Designing a minibinder against a bacterial tetratricopeptide repeat protein

Target sequence: MAKGVKLKELIKENILFQVSEVYPEIPEILESIKNVKVALKEKDINFLLQETHQLIVQFFKNIPELSRLFFRIGLRCEDEGLIEEAIFYYRLSNLLKPNAKAINNLAVLYAEVGREEEAIKILKEGIKNFPENSILKENLQILQSER

Starting binder sequence: MSLIRQEIFEKFEKEIREFVEEVEEFIEGDIGNEEDYERLAKRGEELLKRIDEKVEELKAEGDLDLAKEMKKLSAVLKYVMGLAKGAYESR

Co-folded model of the target and the binder:
């Protein structure tokens, strides 16, 4: 029986509900709310993640401490085997504030589940923000040499 | 008046940042500890009440722009409270 925090329930209970009641007439937010509702109806998880990230960034960008919280939730999700939830929260952590640990864990997780092109992409982006981080560079070299 | 508005918003923003750190500590620790969760939830609810009261005060004074920004803080706090609740309920 799954006991972890489920991505769908978090989105449904938290940001979509709160945003739609707070200020539904803000144009940037209205489009994202519409897209989240469409993604939920069509069960398009990738689109849902994309639009949920945009809503969260618009509301949370002035509270960068949330980046650490999202990273910690991602770690707990991964420890519990909730892989898609871990990916979601690592992406949120890095999106809100560039975070080399979240980038590294996300890339490793992508590679472990066979999504190597996504791992390469996030590592390249991470190196732009953290050019002196040797772990990101080493992981990129490993993935590119296996091709 | 912009200095006073900035101080009001920044005070609540700081309290939310402190609450986020408390939730982070809860998530790192024993999420099944009922006393820890109840203390955290009570603090969140008290802060939320204060923010919502400030929103109504600002609306009554006609300061709709600051009321709107304060309402965004309320939504952020509710979201963070929901993360803590979800973690506790997943134990």
């Amino acid at each position: 029986m799954a006991k972890g925090v489920k991505l769908k329930e978090l989105i449904k209970e938290n940001i979509l509900f709160q945003v739609s009641e707070v200020y539904p007439e803000i144009p940037e937010i209205l489009e994202s709310i519409k897209n989240v509702k469409v993604a939920l109806k069509e069960k398009d998880i990738n689109f849902l993640l994309q639009e949920t990230h945009q809503l969260i960034v618009q509301f949370f960008k002035n509270i960068p401490e949330l980046s650490r919280l999202f990273f910690r939730i991602g770690l707990r999700c991964e420890d519990e085997g909730l892989i898609e939830e871990a990916i979601f929260y690592y992406r949120l952590s890095n999106l809100l504030k560039p975070n080399a640990k979240a980038i590294n864990n996300l890339a490793v997780l992508y590679a472990e589940v066979g999504r190597e092109e996504e791992a390469i992409k996030i590592l390249k982006e991470g190196i732009k923000n953290f050019p002196e981080n040797s772990i990101l560079k080493e992981n990129l070299q490993i993935l590119q040499s296996e091709r | 008046m912009s200095l006073i508005r900035q101080e009001i918003f920044e005070k609540f923003e700081k309290e939310i940042r402190e609450f986020v750190e408390e939730v982070e500590e809860f998530i790192e620790g024993d999420i099944g500890n009922e006393e820890d969760y109840e203390r955290l939830a009570k603090r969140g609810e008290e802060l939320l009440k204060r923010i919502d009261e400030k929103v109504e005060e600002l609306k009554a004074e006609g300061d709709l722009d600051l009321a709107k920004e304060m309402k965004k803080l309320s939504a952020v706090l509710k979201y963070v409270m929901g993360l803590a609740k979800g973690a506790y309920e997943s134990r």

All structures and binding effects described here are computed predictions, not laboratory measurements.

1. The starting design is the first incumbent, the binder to beat. Its Glu13 grazes target Asn62 and Ile63, while Ile27 rests on target Arg72 and hydrogen-bonds through backbone to Arg76. How would p.Glu13Leu/p.Ile27Arg change the predicted interaction? It would weaken it greatly. No reliable pose emerges. An arginine beside two target arginines may be repelled, though the mutations are not tested separately.

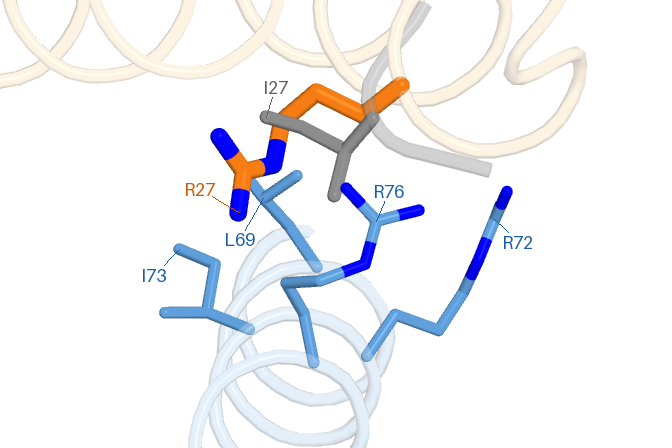
The binder's p.Ile27Arg near target Arg72 and Arg76, with the old side chain gray, the new one orange and target residues blue. Dashes in these pictures mark polar contacts in a single prediction; some don't hold up in repeat predictions, and the text doesn't count them.

2. On the binder's third helix, Ala75 meets target Phe59, Val76 meets Phe59, Phe60 and Ile63, and Leu83 meets Leu69, Phe70 and Ile73. Does predicted binding rise after p.Ala75Thr/p.Val76Ile/p.Leu83Phe? No, it falls. Thr75 adds target Gln18 and Val22, but Ile76 loses Ile63, and Phe83 trades Leu69 for Tyr89. Three larger side chains together may fit this hydrophobic surface less well.

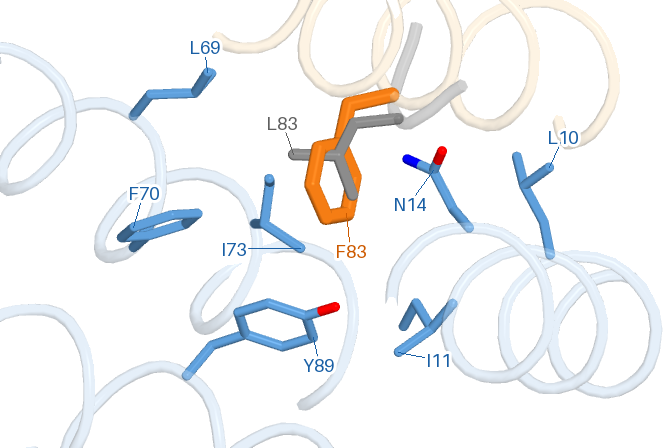
The binder's p.Leu83Phe with target Leu69, Phe70, Ile73 and Tyr89.

3. Binder Tyr79 lies against target Asn14, Ile15, Phe60 and Phe70, and Gly82 skims Asn14. Is the p.Tyr79Ile/p.Gly82Lys candidate predicted to bind more strongly or more weakly? More strongly, and it becomes the incumbent. Ile79 sits on target Ile15, Gln18 and Phe60, Lys82 reaches Glu9, and binder Ala87 and Ser90 gain hydrogen bonds to target Arg76. A smaller hydrophobe may let the helix settle better, and lysine suits an acidic neighbour, so either could be responsible.

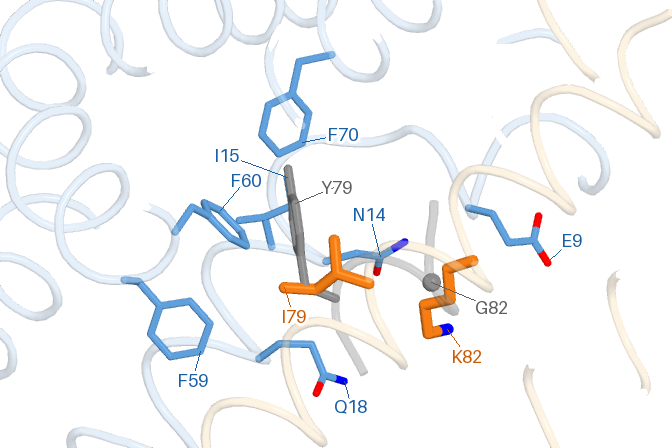
The binder's p.Tyr79Ile/p.Gly82Lys with target Glu9, Ile15, Gln18 and Phe60.

4. The incumbent's Glu13 just reaches target Asn62, and its Ile79 covers Ile15, Gln18 and Phe60. What would p.Glu13Met/p.Ile79Ser do to the modelled interaction? It would weaken it sharply. The binder has no dependable placement, plausibly because small, polar serine cannot cover that largely nonpolar patch.

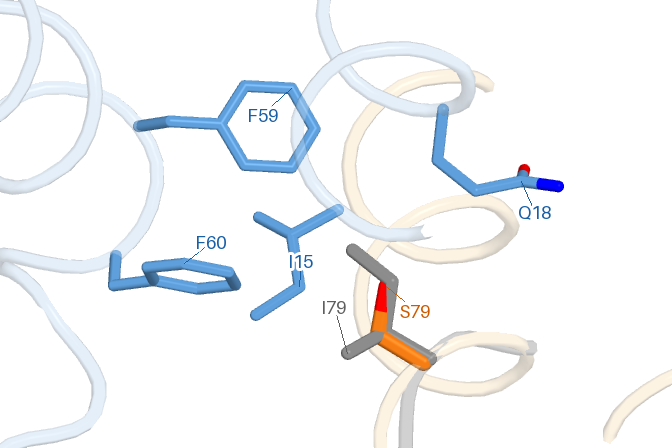
The binder's p.Ile79Ser, overlaid on the incumbent's pose, with target Ile15, Gln18 and Phe60.

5. Binder Lys68 brushes target Glu25, and binder Lys72 leans on target Tyr23 and Phe59. Is binding expected to rise with p.Lys68His/p.Lys72Ile? No, it falls steeply. His68 grazes target Ile29, Ile33 and Gln58, and Ile72 meets Ile29, Leu55, Gln58 and Phe59. At the helix's far end, the hydrogen bonds from binder Ala87 and Ser90 to target Arg76 disappear. The new hydrophobic contacts seem to come with a less favorable seating.

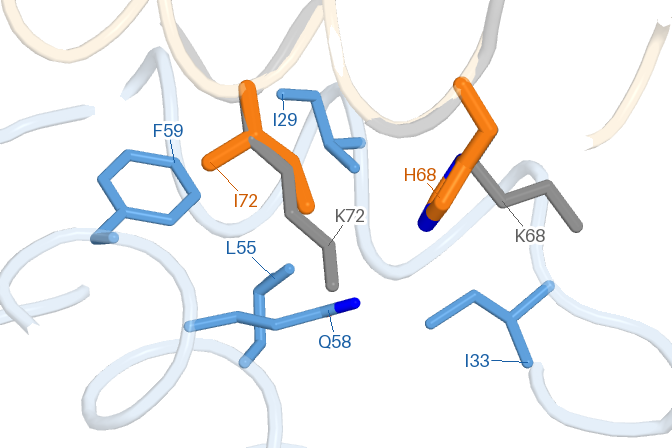
The binder's p.Lys68His/p.Lys72Ile with target Ile29, Leu55, Gln58 and Phe59, the old binder overlaid on the new pose.

6. Three binder residues make only glancing contact: Glu13 with target Asn62, Lys68 with Glu25, and Gly86 with Lys6, Glu9 and Leu10. Which describes predicted binding for p.Glu13Ala/p.Lys68Pro/p.Gly86Lys, stronger or weaker? Weaker. Ala13 barely reaches target Ile63, and Pro68 and Lys86 find no lasting partner. Binder Glu24 and Val80 lose target Leu69, and Leu83 loses Phe70. Proline may distort the helix and loosen packing elsewhere.

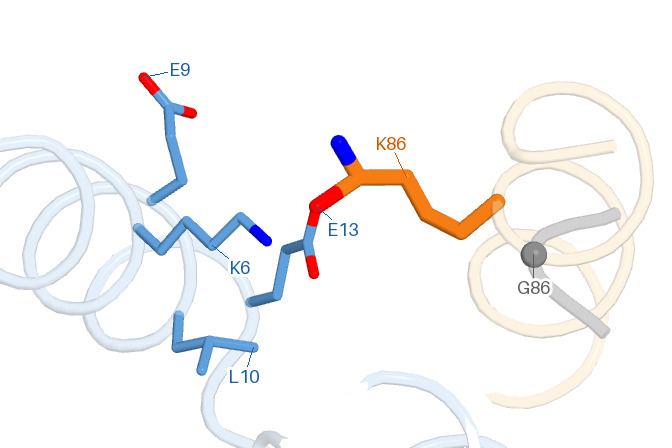
The binder's p.Gly86Lys with target Lys6, Glu9 and Leu10.

7. On the binder's first helix, Val20 nestles against target Glu65, Leu66 and Leu69, while Glu24 touches Leu69 and forms salt bridges with Arg68 and Arg72. On the third, Lys78 meets target Gln18. How would the computed interaction respond to p.Val20Leu/p.Glu24Pro/p.Lys78Asp? It would become much weaker. No convincing complex forms. Proline removes the charge behind those bridges and tends to break helices, making it the likeliest cause.

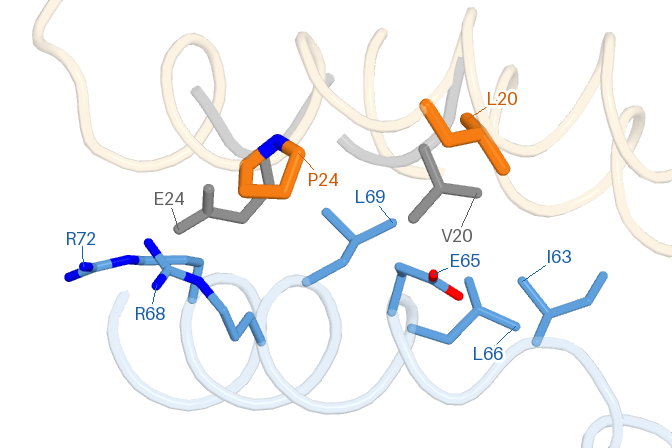
The binder's p.Val20Leu/p.Glu24Pro, overlaid on the incumbent's pose, with target Leu66, Arg68, Leu69 and Arg72.

8. Besides its bridging Glu24, the incumbent has Lys71 grazing target Glu21 and Val22, and Ala87 making a backbone hydrogen bond with target Arg76. Does modelled binding go up after p.Glu24Phe/p.Lys71Met/p.Ala87Val? No, it drops a long way. The pose is left uncertain. Phenylalanine is compatible with a helix but cannot form salt bridges, which hints that the charge itself matters.

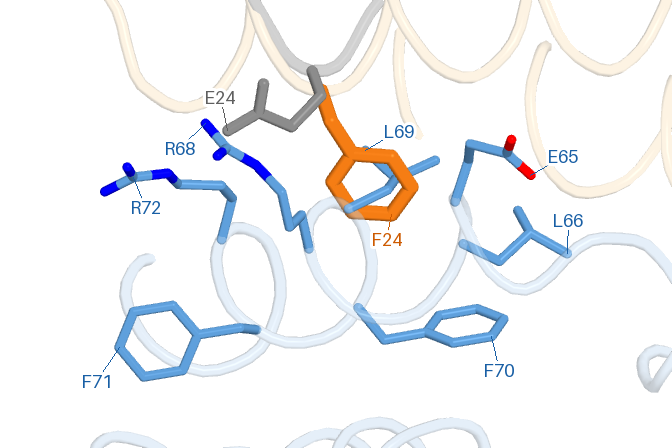
The binder's p.Glu24Phe, overlaid on the incumbent's pose, with target Arg68, Leu69 and Arg72.

9. Binder Leu83 now sits against target Phe70, Ile73 and Tyr89, with Gly86 close to Lys6, Glu9 and Leu10. Should p.Leu83Ile/p.Gly86Ala give stronger or weaker predicted binding? Weaker. Ala86 gains packing on target Leu10 and Ile11. Ile83 meets Ile11, Leu69 and Ile73 but leaves both aromatic rings, and binder Ser90 loses its bond to target Arg76. Isoleucine branches closer to the backbone than leucine, so shape may matter here as well as hydrophobicity.

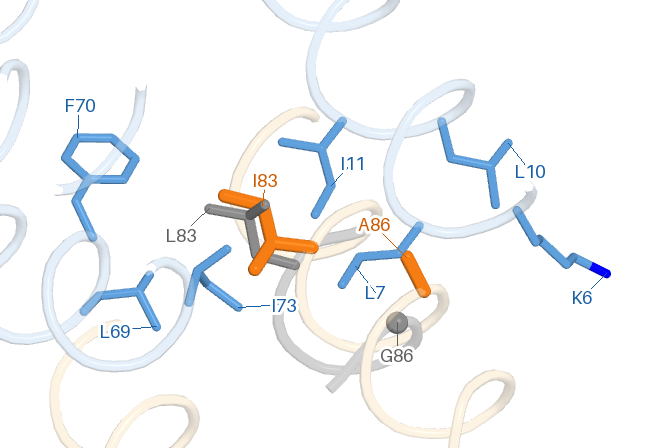
The binder's p.Leu83Ile/p.Gly86Ala with target Leu10, Ile11, Phe70 and Ile73.

10. Binder Glu24 pairs with target Arg68 and Arg72, while Ala87 and Ser90 hydrogen-bond to Arg76. How would p.Glu24Gln/p.Ala87Phe/p.Ser90Asn alter the predicted interaction? It would weaken it greatly. Gln24 hydrogen-bonds to target Arg68 and the Glu65 backbone, Phe87 lies on Ile73 and Arg76, and Asn90 keeps a backbone bond with Arg76. Both salt bridges are gone, however, and binder Val20 and Val23 slip off target Leu69. A neutral look-alike appears to be a poor substitute for glutamate.

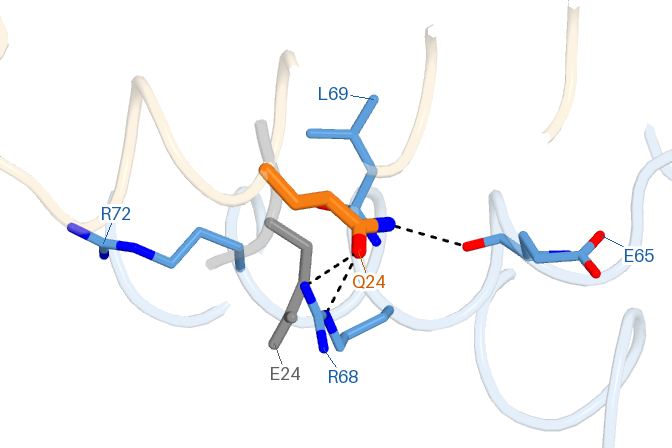
The binder's p.Glu24Gln with target Glu65, Arg68 and Arg72.

11. Binder Val20 contacts target Glu65, Leu66 and Leu69, and binder Glu21 presses against the similarly charged target Glu65. Does computed binding improve with p.Val20Gly/p.Glu21Ala? No, it falls sharply. There is no trustworthy pose. Any relief from repulsion is probably outweighed by glycine, which removes valine's packing and makes the helix more flexible.

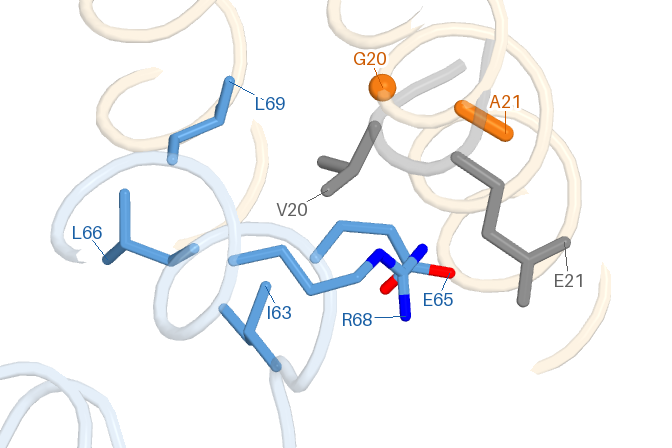
The binder's p.Val20Gly/p.Glu21Ala with target Glu65, Leu66 and Leu69.

12. The incumbent's Glu13 skims target Asn62, Glu24 bridges Arg68 and Arg72, and Lys78 rests on Gln18. Is p.Glu13Asp/p.Glu24Tyr/p.Lys78Gln expected to be the stronger or the weaker binder? Weaker by far. Asp13 has no stable contact, Gln78 hydrogen-bonds to target Gln18, and binder Val80 loses target Leu69. Tyr24 still lies against both arginines, which suggests that touching them cannot replace pairing with their charges.

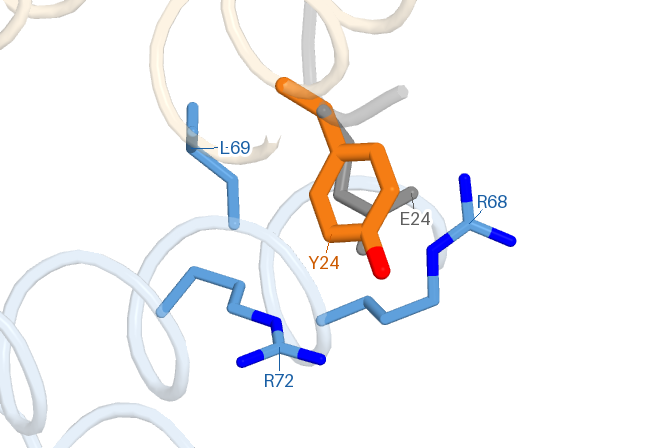
The binder's p.Glu24Tyr with target Arg68, Leu69 and Arg72.

13. Binder Glu24 sits among target Arg68, Leu69 and Arg72, and binder Lys72 lies along target Tyr23 and Phe59. What would p.Glu24Trp/p.Lys72Trp do to the modelled interaction? It would weaken it severely. The candidate finds no credible binding position. It gives up the salt bridges, and two bulky rings may also crowd the interface.

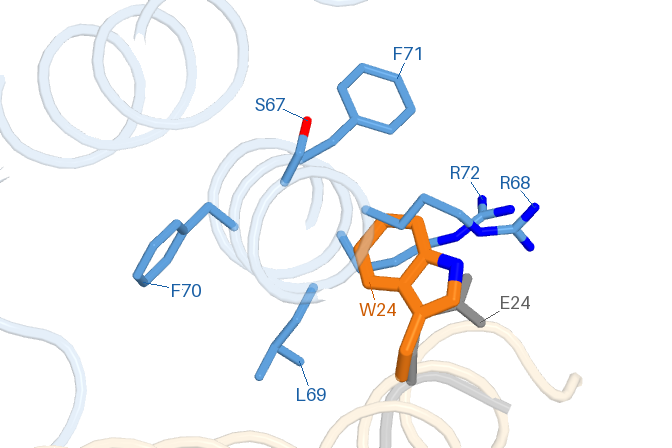
The binder's p.Glu24Trp, overlaid on the incumbent's pose, with target Arg68, Leu69 and Arg72.

14. Binder Lys78 touches target Gln18, and Ala87 has its backbone bond with target Arg76. Does predicted binding rise after p.Lys78Gly/p.Ala87Phe? No, it declines. Gly78 hardly reaches Gln18. Phe87 spreads over target Leu7, Ile73 and Arg76, but the backbone bond goes, and binder Leu83 loses target Phe70. The ring may displace this end of the helix, or glycine may destabilize it.

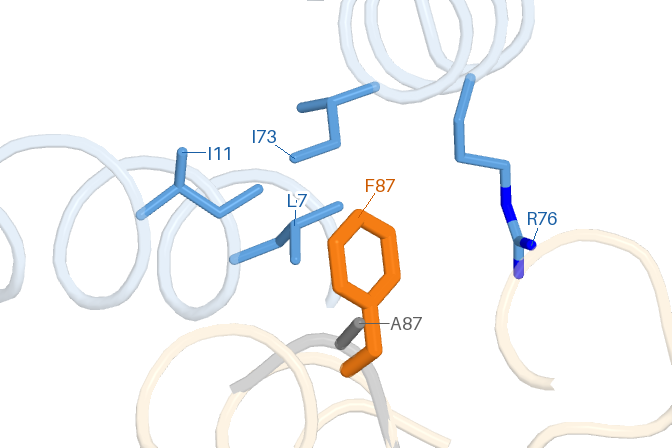
The binder's p.Ala87Phe with target Leu7, Ile73 and Arg76, the old binder overlaid on the new pose.

15. Binder Ile79 covers target Ile15, Gln18 and Phe60, Lys82 meets Glu9, and Leu83 meets Phe70, Ile73 and Tyr89. Stronger or weaker: what is predicted for p.Ile79Leu/p.Lys82Glu/p.Leu83Met? Much weaker. Leu79 trades target Gln18 for Asn14, Glu82 moves to Leu10 and Asn14, and Met83 trades Tyr89 for Leu69. These contacts do not readily explain so large a loss, though reversing a charge near target Glu9 may contribute.

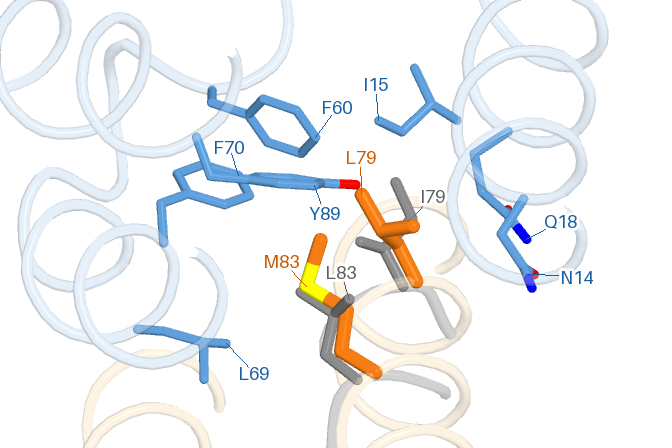
The binder's p.Ile79Leu/p.Leu83Met with target Ile15, Phe60, Leu69 and Phe70.

16. Binder Glu13 grazes target Asn62, Glu28 forms a salt bridge with Arg72, and Ala75 touches Phe59. How would p.Glu13Leu/p.Glu28Ala/p.Ala75Thr change the predicted interaction? It would strengthen it, making this candidate the incumbent. Leu13 settles on target Asn62 and Ile63, and binder Arg17 gains Ile63 while losing a hydrogen bond to the Asn62 backbone. Ala28 still touches Arg72, without the bridge, and Thr75 stays on Phe59. Extra hydrophobic cover around Ile63 is a plausible reason, though no mutation is isolated. Leu13 and Thr75 each appeared in an earlier losing candidate, which suggests that their companions caused those losses.

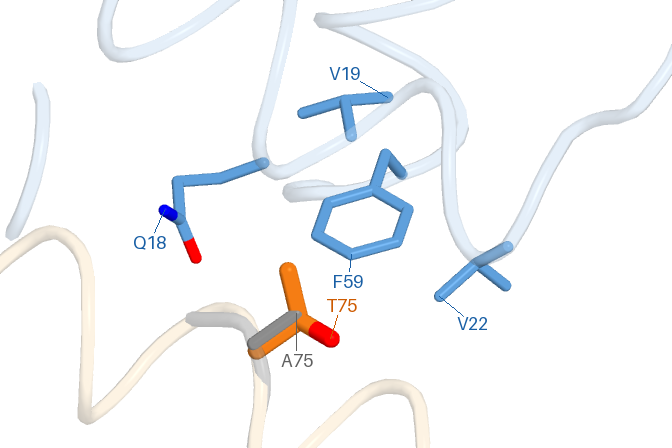
The binder's p.Ala75Thr with target Gln18, Val22 and Phe59.

17. The new incumbent keeps Glu24 paired with target Arg68 and Arg72, and Leu83 against Phe70, Ile73 and Tyr89. Is binding expected to increase with p.Glu24Arg/p.Leu83Val? No, it falls steeply. No reliable complex is found. Arginine probably turns attraction into repulsion, and valine may be too short for the aromatic patch.

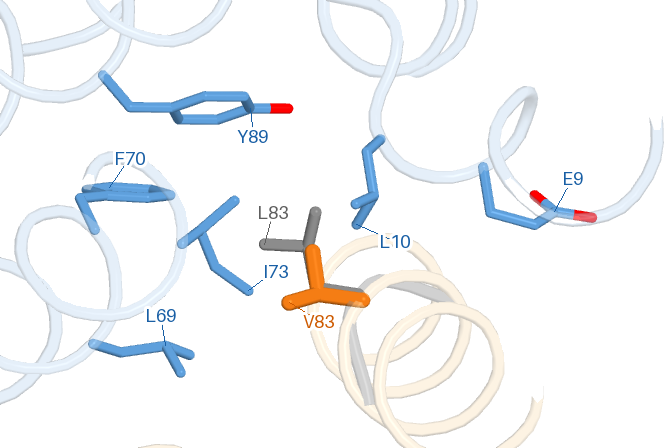
The binder's p.Leu83Val, overlaid on the incumbent's pose, with target Phe70, Ile73 and Tyr89.

18. Binder Leu13 rests on target Asn62 and Ile63, while Arg17 touches Ile63 and forms a salt bridge with Glu65. Would modelled binding be stronger or weaker with p.Leu13Asp/p.Arg17Ser? Far weaker. The binder's placement becomes unclear. Both short, polar replacements would be expected to leave Ile63 uncovered, and serine cannot balance the charge of Glu65.

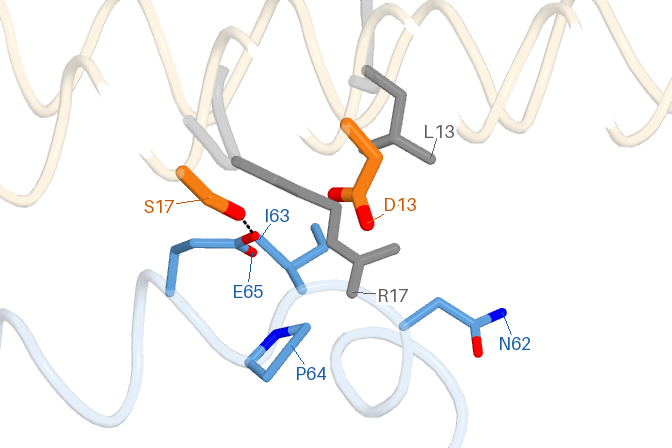
The binder's p.Leu13Asp/p.Arg17Ser with target Asn62, Ile63 and Glu65.

19. In this incumbent, Lys78 has no consistent partner, Lys82 only brushes target Gln18, and Ser90 hydrogen-bonds to target Arg76. How would p.Lys78Arg/p.Lys82Tyr/p.Ser90Glu affect the computed interaction? It would weaken it. Neither Arg78 nor Tyr82 holds a contact, and Glu90 loses the bond to Arg76 and lies near target Glu80. Exchanging a hydrogen bond for like-charge repulsion is the probable cost.

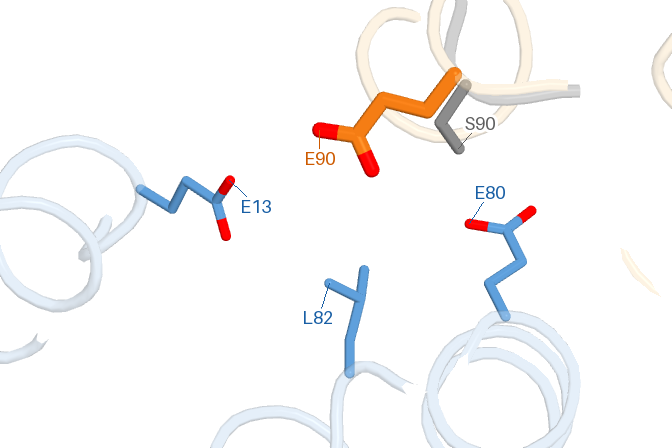
The binder's p.Ser90Glu near target Glu80, the old binder overlaid on the new pose.

The best design is candidate 16, which carries p.Glu13Leu/p.Glu28Ala/p.Ala75Thr/p.Tyr79Ile/p.Gly82Lys relative to the start. Its interface is modelled with confidence, and it is predicted to bind far better than the starting design.

Final binder sequence: MSLIRQEIFEKFLKEIREFVEEVEEFIAGDIGNEEDYERLAKRGEELLKRIDEKVEELKAEGDLDLAKEMKKLSTVLKIVMKLAKGAYESR

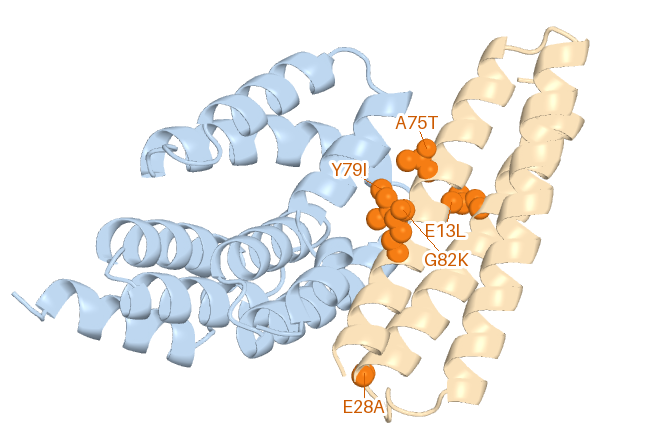
The whole final complex, with the target pale blue, the binder pale orange and side chains that differ from the start as orange spheres.

The predictions favor two helices that cover the target's hydrophobic surface and complement the charges beside it, although every candidate combines mutations, so preferences at single positions remain inferences. On the binder's first helix, the clearest is glutamate at 24, facing target Arg68 and Arg72: every candidate that replaces it fares far worse, whereas the bridge from position 28 can be spared. Binder Arg17 pairs with target Glu65, Leu13 covers Ile63, and Val20 and Val23 pack against Leu69.

On the third helix, the predictions favor medium-sized aliphatic side chains: Val76 on target Phe59, Phe60 and Ile63, Ile79 on Ile15 and Phe60, Val80 on Leu69, and Leu83 on Phe70, Ile73 and Tyr89. Binder Lys72 and Thr75 flank target Phe59, while the small Ala87 and Ser90 hydrogen-bond to target Arg76. The predictions disfavor new prolines or glycines within the helices, short polar residues over hydrophobic patches, positive charge facing the target's arginines, an acid near its Glu80, and bulkier side chains that gain contacts at the expense of these salt bridges and hydrogen bonds.